# Side-Chain Choices in a Minibinder Against a DUF982 Protein

The target is a DUF982 domain-containing protein, or possibly one domain of it: MDDKRFPSPLELRLTEAHTRRVATVWEAIECLQTQWPISTLPAYRAAMRACRDALDGLRPVSEARRAFRTAAREAGLLGAKAGPPARPVSQDINPRRTGAPATQSRSA

The starting design is a 65-residue minibinder: SSERERIRRELKRAVRKMKRLRRSGGSRRDRFLYEIYLKNFRWLLEEAEDYEDVRREAIEMERED

Predicted starting complex, target first:
Amino acid sequence: MDDKRFPSPLELRLTEAHTRRVATVWEAIECLQTQWPISTLPAYRAAMRACRDALDGLRPVSEARRAFRTAAREAGLLGAKAGPPARPVSQDINPRRTGAPATQSRSA
Amino acid sequence: SSERERIRRELKRAVRKMKRLRRSGGSRRDRFLYEIYLKNFRWLLEEAEDYEDVRREAIEMERED
């Protein structure tokens, strides 16, 4: 059986210390079934259906990836801690800057 | 009515897939997929709550050998 490879993998943060790289529709369904924190949100069922249809060859893999990503975002599994934009440059020792967002670097 | 026909079609597809997976010799992947299609079947039965004839037809089809 064909696992239906994604155009590019998705990185899920399942816990603070645990991430999973999901590269196929098969892996996405496995993650939805066994590792999802909440299965009652609207995007969950849509993702399961889209991924299942893609395994059956009835839906494009790209649509399944999009639905899966939407479900992951809804569940808070996408890299939310990468959101802060810029890190301060040359300001490691100067805490007196008012309003300075001490933010983590974004992932590229 | 178009919702009734969609649900009926989806239920029959789910039942056919479950039966195929039962016949396929029980690999670990096939057992996992069976659980996925069973979950989908249960969701479709919930969606068919107002269509008792569609629900009954699907349940009978699932039980046939």
């Amino acid at each position: 059986m064909d696992d239906k490879r994604f155009p590019s993998p998705l990185e899920l943060r399942l816990t603070e210390a645990h991430t999973r790289r999901v590269a196929t529709v098969w892996e996405a369904i496995e993650c939805l079934q066994t590792q999802w924190p909440i299965s009652t949100l609207p995007a969950y069922r849509a993702a399961m259906r889209a991924c299942r249809d893609a395994l059956d060859g009835l839906r494009p893999v790209s649509e399944a990836r999009r639905a899966f990503r939407t479900a992951a975002r809804e569940a808070g599994l996408l890299g939310a801690k990468a959101g802060p934009p810029a890190r301060p440059v040359s300001q490691d020792i100067n805490p007196r800057r008012t309003g300075a967002p001490a933010t983590q670097s974004r992932s590229a | 009515s178009s919702e009734r026909e969609r649900i009926r079609r989806e239920l029959k597809r789910a039942v056919r897939k479950m039966k195929r997976l039962r016949r396929s010799g029980g690999s670990r992947r096939d057992r996992f997929l069976y659980e996925i299609y069973l979950k989908n079947f249960r969701w479709l039965l919930e969606e068919a709550e107002d269509y008792e004839d569609v629900r009954r037809e699907a349940i009978e089809m699932e039980r046939e050998d």

The target's site is mostly helical. It offers hydrophobic surface at W26, I29, Y44 and M48, positive charge at R45, R49 and R52, and negative charge at D3, D53 and D56. The binder meets it with its first and second helices.

All structures and binding effects here come from computational prediction, not laboratory measurement. Substitutions always refer to the binder, and each variant is built from and compared with the current lead, initially the starting design.

## 1. Y37F

Y37, in the binder's second helix, rests against the target's R52 and hydrogen-bonds to its D56. Once Y37F is made, the predicted interaction is severely undermined, and no reliable complex emerges. Phenylalanine keeps the ring but lacks the hydroxyl, which suggests that the hydrogen bond is important.

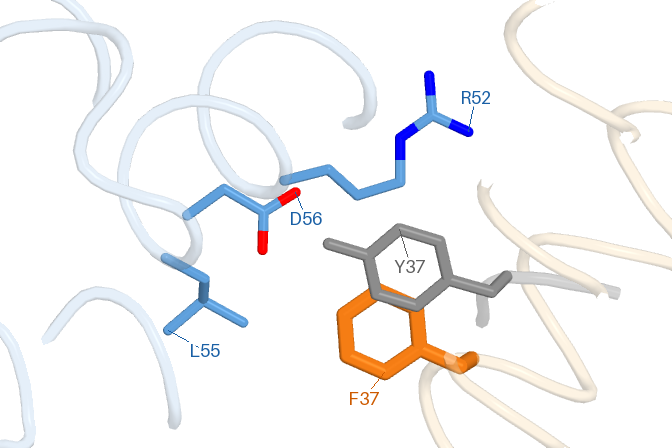
Y37F near the target's R52, L55 and D56, with the old side chain gray, the new one orange and target residues blue. The close-ups each come from a single predicted structure, whose polar contacts are dashed; some don't hold up in repeat predictions, and the text doesn't count them.

## 2. R29N

R29, also in the second helix, forms a salt bridge with the target's D3 and lies against its W26. Following R29N, the modelled complex is much less stable, with no dependable arrangement. Asparagine is short and neutral, so it probably replaces neither contact.

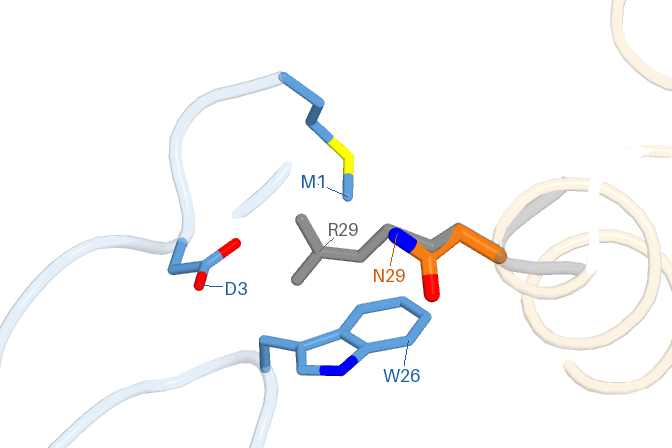
R29N, overlaid on the earlier pose, near the target's M1, D3 and W26.

## 3. R6Y

R6, in the first helix, sits close to another positive residue, the target's R49. Predicted affinity after R6Y stands above that of the starting design. The tyrosine makes no lasting target contact, so relief of repulsion is the likely benefit. Elsewhere, the binder's N40 gains a hydrogen bond to R49, and its E10 comes near the target's like-charged D53. This variant becomes the current lead.

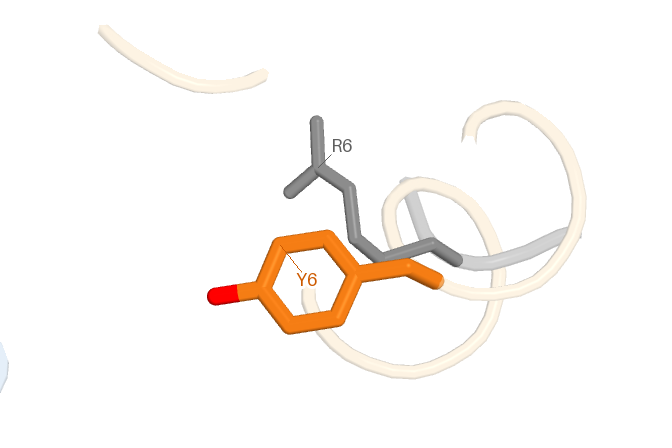
R6Y, with no target residue close enough to be drawn.

## 4. R29Y + Y37W

R29 contacts the target's D3 and W26, while Y37 contacts its R52 and D56. If both substitutions are introduced, binding is expected to weaken sharply. The binder cannot be placed with confidence. Tyrosine cannot form a salt bridge and tryptophan has no hydroxyl, so either change could be responsible.

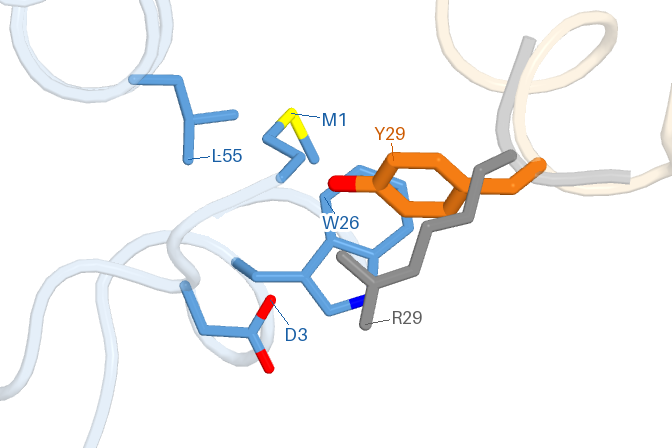
R29Y, overlaid on the earlier pose, near the target's M1, D3, W26 and L55.

## 5. E10R + L38E

E10, in the first helix, lies near the target's negative D53; L38, in the second, has no consistent target contact. Against the current lead, this pair is predicted to give a far poorer binder, with no trustworthy pose. Arginine might suit D53 but repel the target's nearby R52, and glutamate might disturb the binder's own packing. The two effects cannot be separated.

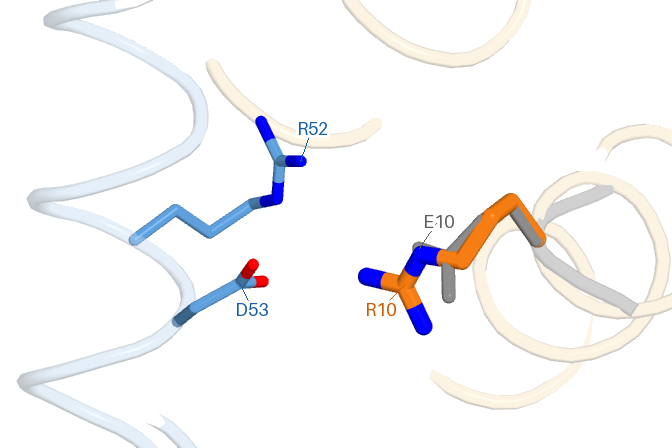
E10R, overlaid on the earlier pose, near the target's R52 and D53.

## 6. L44I + E47L

In the second helix, L44 grazes the target's R49, and E47 forms salt bridges with its R45 and R49. Once these substitutions are made, the modelled interaction is badly undermined, and the binder's position becomes uncertain. Losing the acid is a plausible cause, although isoleucine also suits helices less well than leucine.

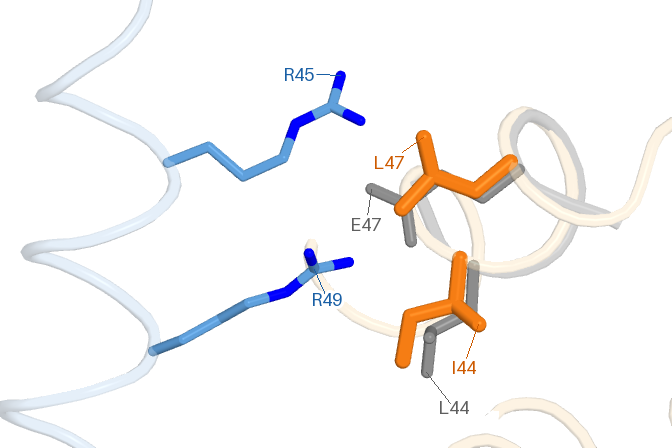
L44I + E47L, overlaid on the earlier pose, near the target's R45 and R49.

## 7. R13K + F32K

R13, in the first helix, pairs with the target's D53 and D56 and touches its L58, while lying near its positive R52. F32, in the second, covers the target's W26, I29, E30 and Q33. Following the double substitution, the predicted complex is far less stable, and no convincing pose remains. Lysine may bridge two acids less well than arginine, or make a poor stand-in for an aromatic ring, or both.

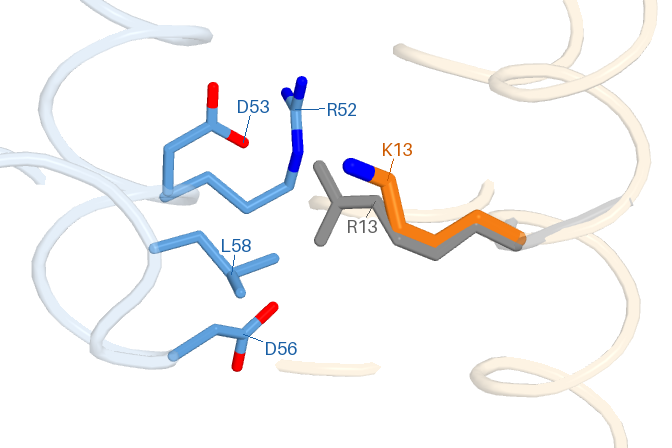
R13K, overlaid on the earlier pose, near the target's R52, D53, D56 and L58.

## 8. W43D

W43, in the second helix, nestles against the target's Y44, R45 and M48. Computed affinity after W43D falls far below that of the current lead. Aspartate makes no persistent contact, the binder shifts, and its K39 and N40 lose hydrogen bonds to the target's Q33 and R49. The large ring probably helps seat the whole helix.

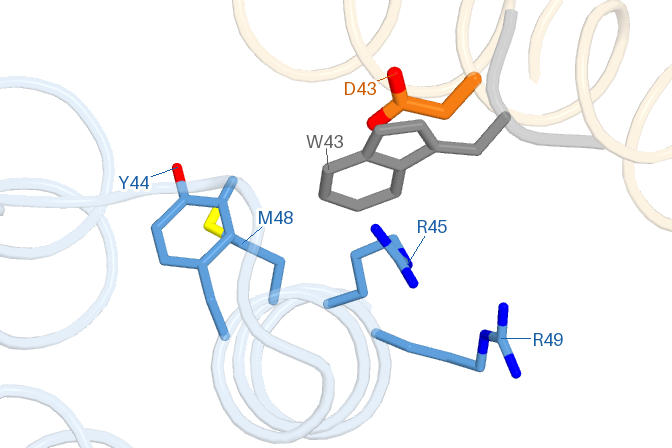
W43D near the target's Y44, R45, M48 and R49.

## 9. N40A + A58G

N40, in the second helix, hydrogen-bonds to the target's R49 and leans on its R52. A58, in the third, has no regular target contact. If both are replaced, binding is expected to improve. A40 still touches R52 without the hydrogen bond, while the binder's I36 loses contact with the target's M48. G58 makes no steady contact. Alanine's small size and helix preference may help, but neither substitution is tested alone. Both join R6Y in the current lead.

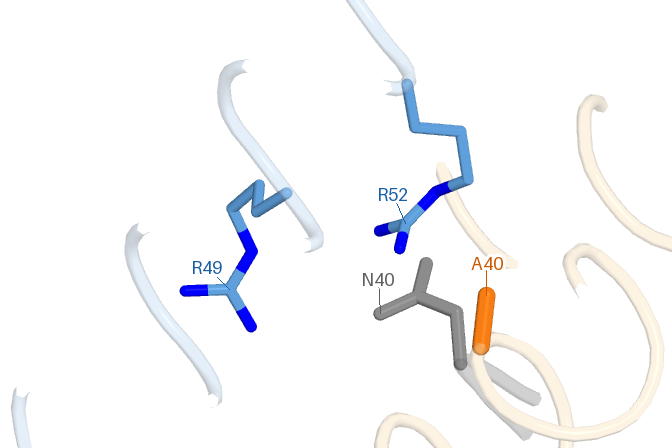
N40A near the target's R49 and R52.

## 10. W43E

The ring of W43 spans the target's Y44, R45 and M48. Against the current lead, W43E is predicted to leave a poorer binder. Glutamate packs against R45 and forms a salt bridge with it, and the binder's I36 regains M48. Position 43 nevertheless loses Y44 and M48, and the charge pair apparently cannot make up for that.

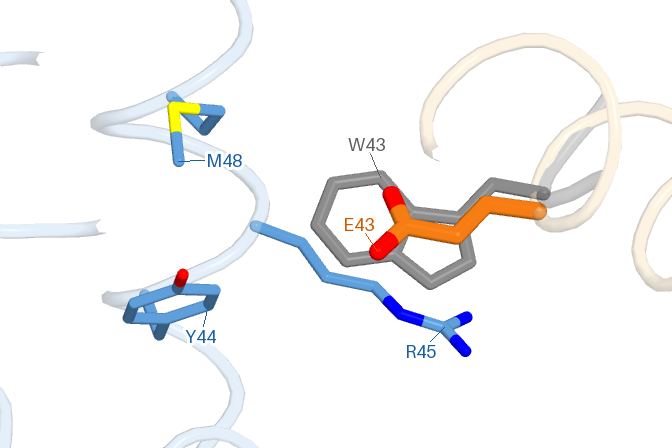
W43E near the target's Y44, R45 and M48.

## 11. E47Q

E47 pairs with the target's R45 and R49. Once E47Q is made, the predicted interaction is greatly weakened, leaving no reliable bound structure. Glutamine keeps roughly the same shape, so the negative charge appears to be what matters, consistent with variant 6.

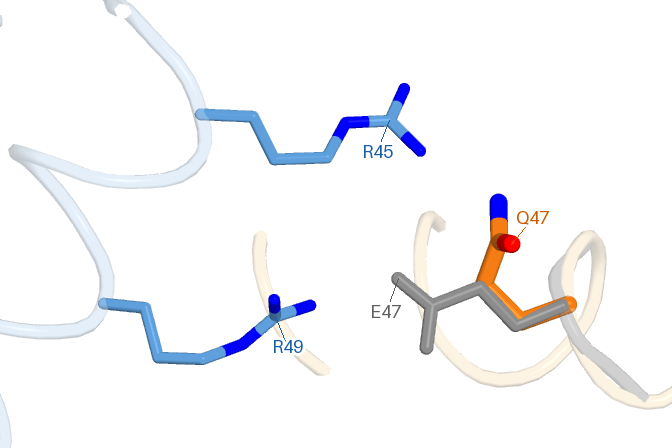
E47Q, overlaid on the earlier pose, near the target's R45 and R49.

## 12. E35Q

E35, in the second helix, only brushes the target's Q33. Following E35Q, the modelled complex is about equally stable. Glutamine makes the same marginal contact, and with no salt bridge to the target at stake, the charge seems dispensable. The current lead keeps E35.

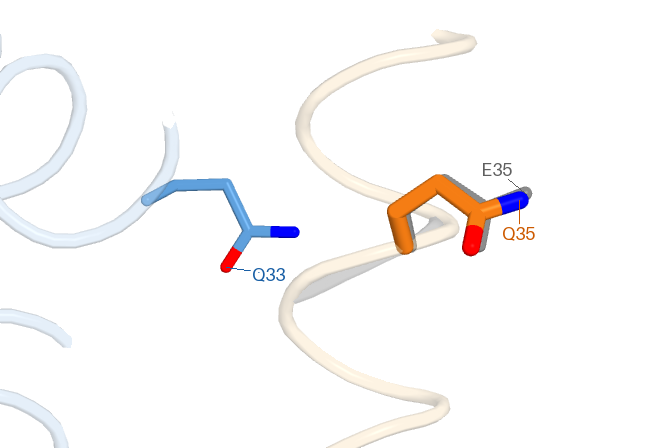
E35Q near the target's Q33.

## 13. K17R + W43E

K17, in the first helix, forms a salt bridge with the target's D56, and W43 covers its Y44, R45 and M48. Predicted affinity after this pair stands far below that of the current lead. R17 keeps the salt bridge and E43 pairs with R45. The binder's I36 regains the target's M48, but K39 loses its hydrogen bond to Q33. The drop exceeds that for W43E alone, so K17R seems to add a cost, though its own contacts do not show why.

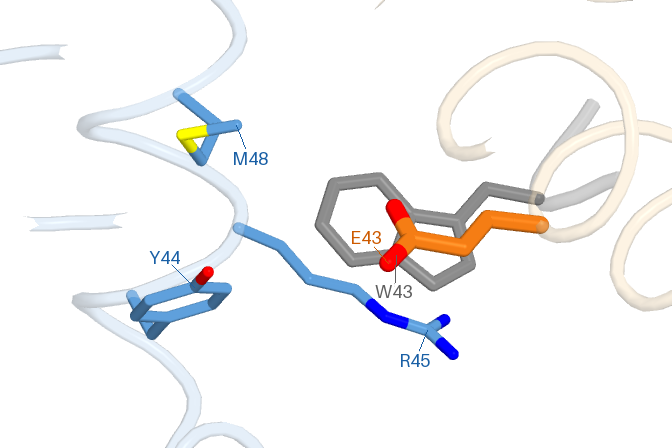
W43E near the target's Y44, R45 and M48.

## 14. A40Y

A40 sits against the target's R52. If A40Y is introduced, binding is expected to weaken greatly, and no credible complex is obtained. Asparagine and alanine both fit here, so tyrosine is probably too bulky.

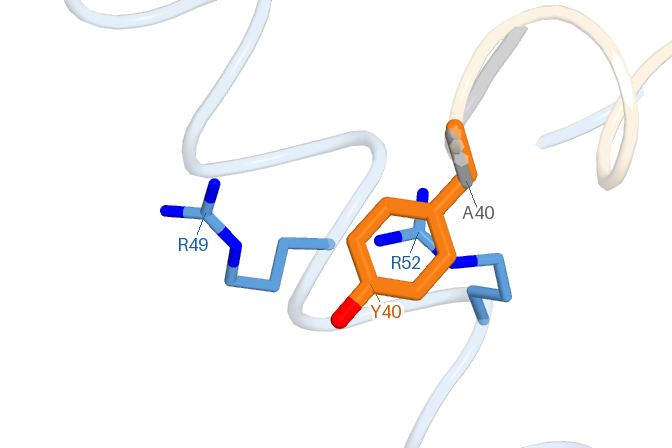
A40Y, overlaid on the earlier pose, near the target's R49 and R52.

## 15. W43E + R56E

W43 contacts the target's Y44, R45 and M48, whereas the binder's R56, in the third helix, has no stable target contact. Against the current lead, the pair is predicted to give a poorer binder. E43 again pairs with R45, E56 finds no steady partner, and the binder's K39 loses its bond to the target's Q33. The outcome resembles W43E alone, suggesting that the missing ring is the main cost.

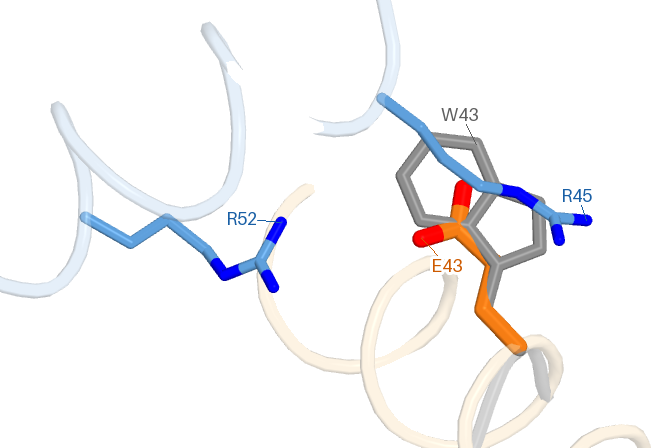
W43E, with the old binder overlaid on the new pose, near the target's R45 and R52.

## 16. E46Q

E46, in the second helix, forms a salt bridge with the target's R45. Once E46Q is made, the computed interaction is severely undermined, and the binding mode is unresolved. As at position 47, a neutral amide seems unable to replace the acid.

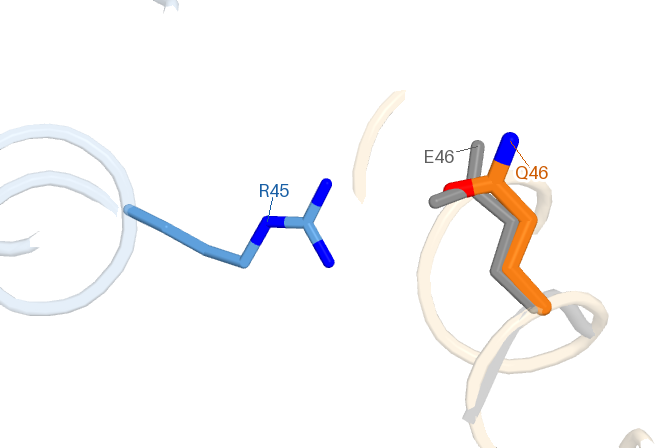
E46Q, overlaid on the earlier pose, near the target's R45.

## 17. G26L + K39D

G26 lies in a binder loop without sustained target contact; K39, in the second helix, hydrogen-bonds to the target's Q33. Following both substitutions, the predicted complex is less stable. L26 gains no steady contact and D39 keeps the hydrogen bond, but the binder's E47 loses its salt bridge to the target's R45. That loss may contribute, as may a less flexible loop, and neither substitution can be singled out.

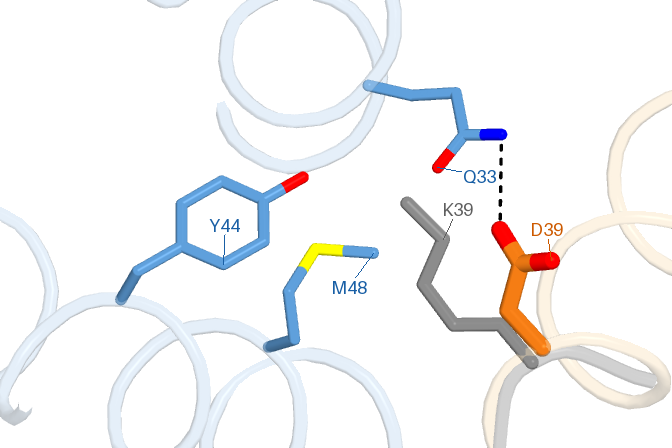
K39D near the target's Q33, Y44 and M48.

## What this target wants from a binder

The best design is variant 9, carrying R6Y + N40A + A58G: SSEREYIRRELKRAVRKMKRLRRSGGSRRDRFLYEIYLKAFRWLLEEAEDYEDVRREGIEMERED

Its interface is modelled with confidence, and it is predicted to bind far better than the starting design.

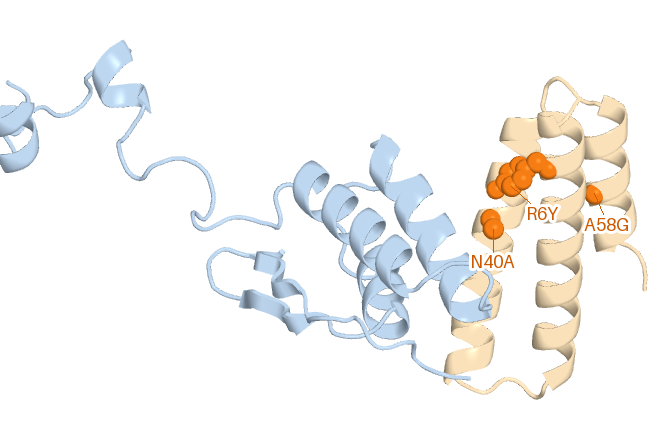
The final complex, with the target pale blue, the binder pale orange and side chains that differ from the start as orange spheres.

The predictions favor an interface carried mainly by the binder's second helix. Single substitutions support a long, positive arginine at 29 for the target's D3 and W26, a tyrosine hydroxyl at 37 for its D56, a large ring at 43 for its Y44 and M48, and acids at 46 and 47 for its R45 and R49. Position 40 appears to need a small side chain against the target's R52.

The modelled interface also uses the binder's hydrophobic F32, L33 and I36, a hydrogen bond from its K39, and its positive R13 and K17 facing the target's acids. None of these is varied alone, so the evidence for them is less direct.

The predictions argue against positive charge at binder position 6 near the target's R49, bulk at 40, neutralizing 46 or 47, and trading the ring at 43 for an acid, even one that gains a salt bridge.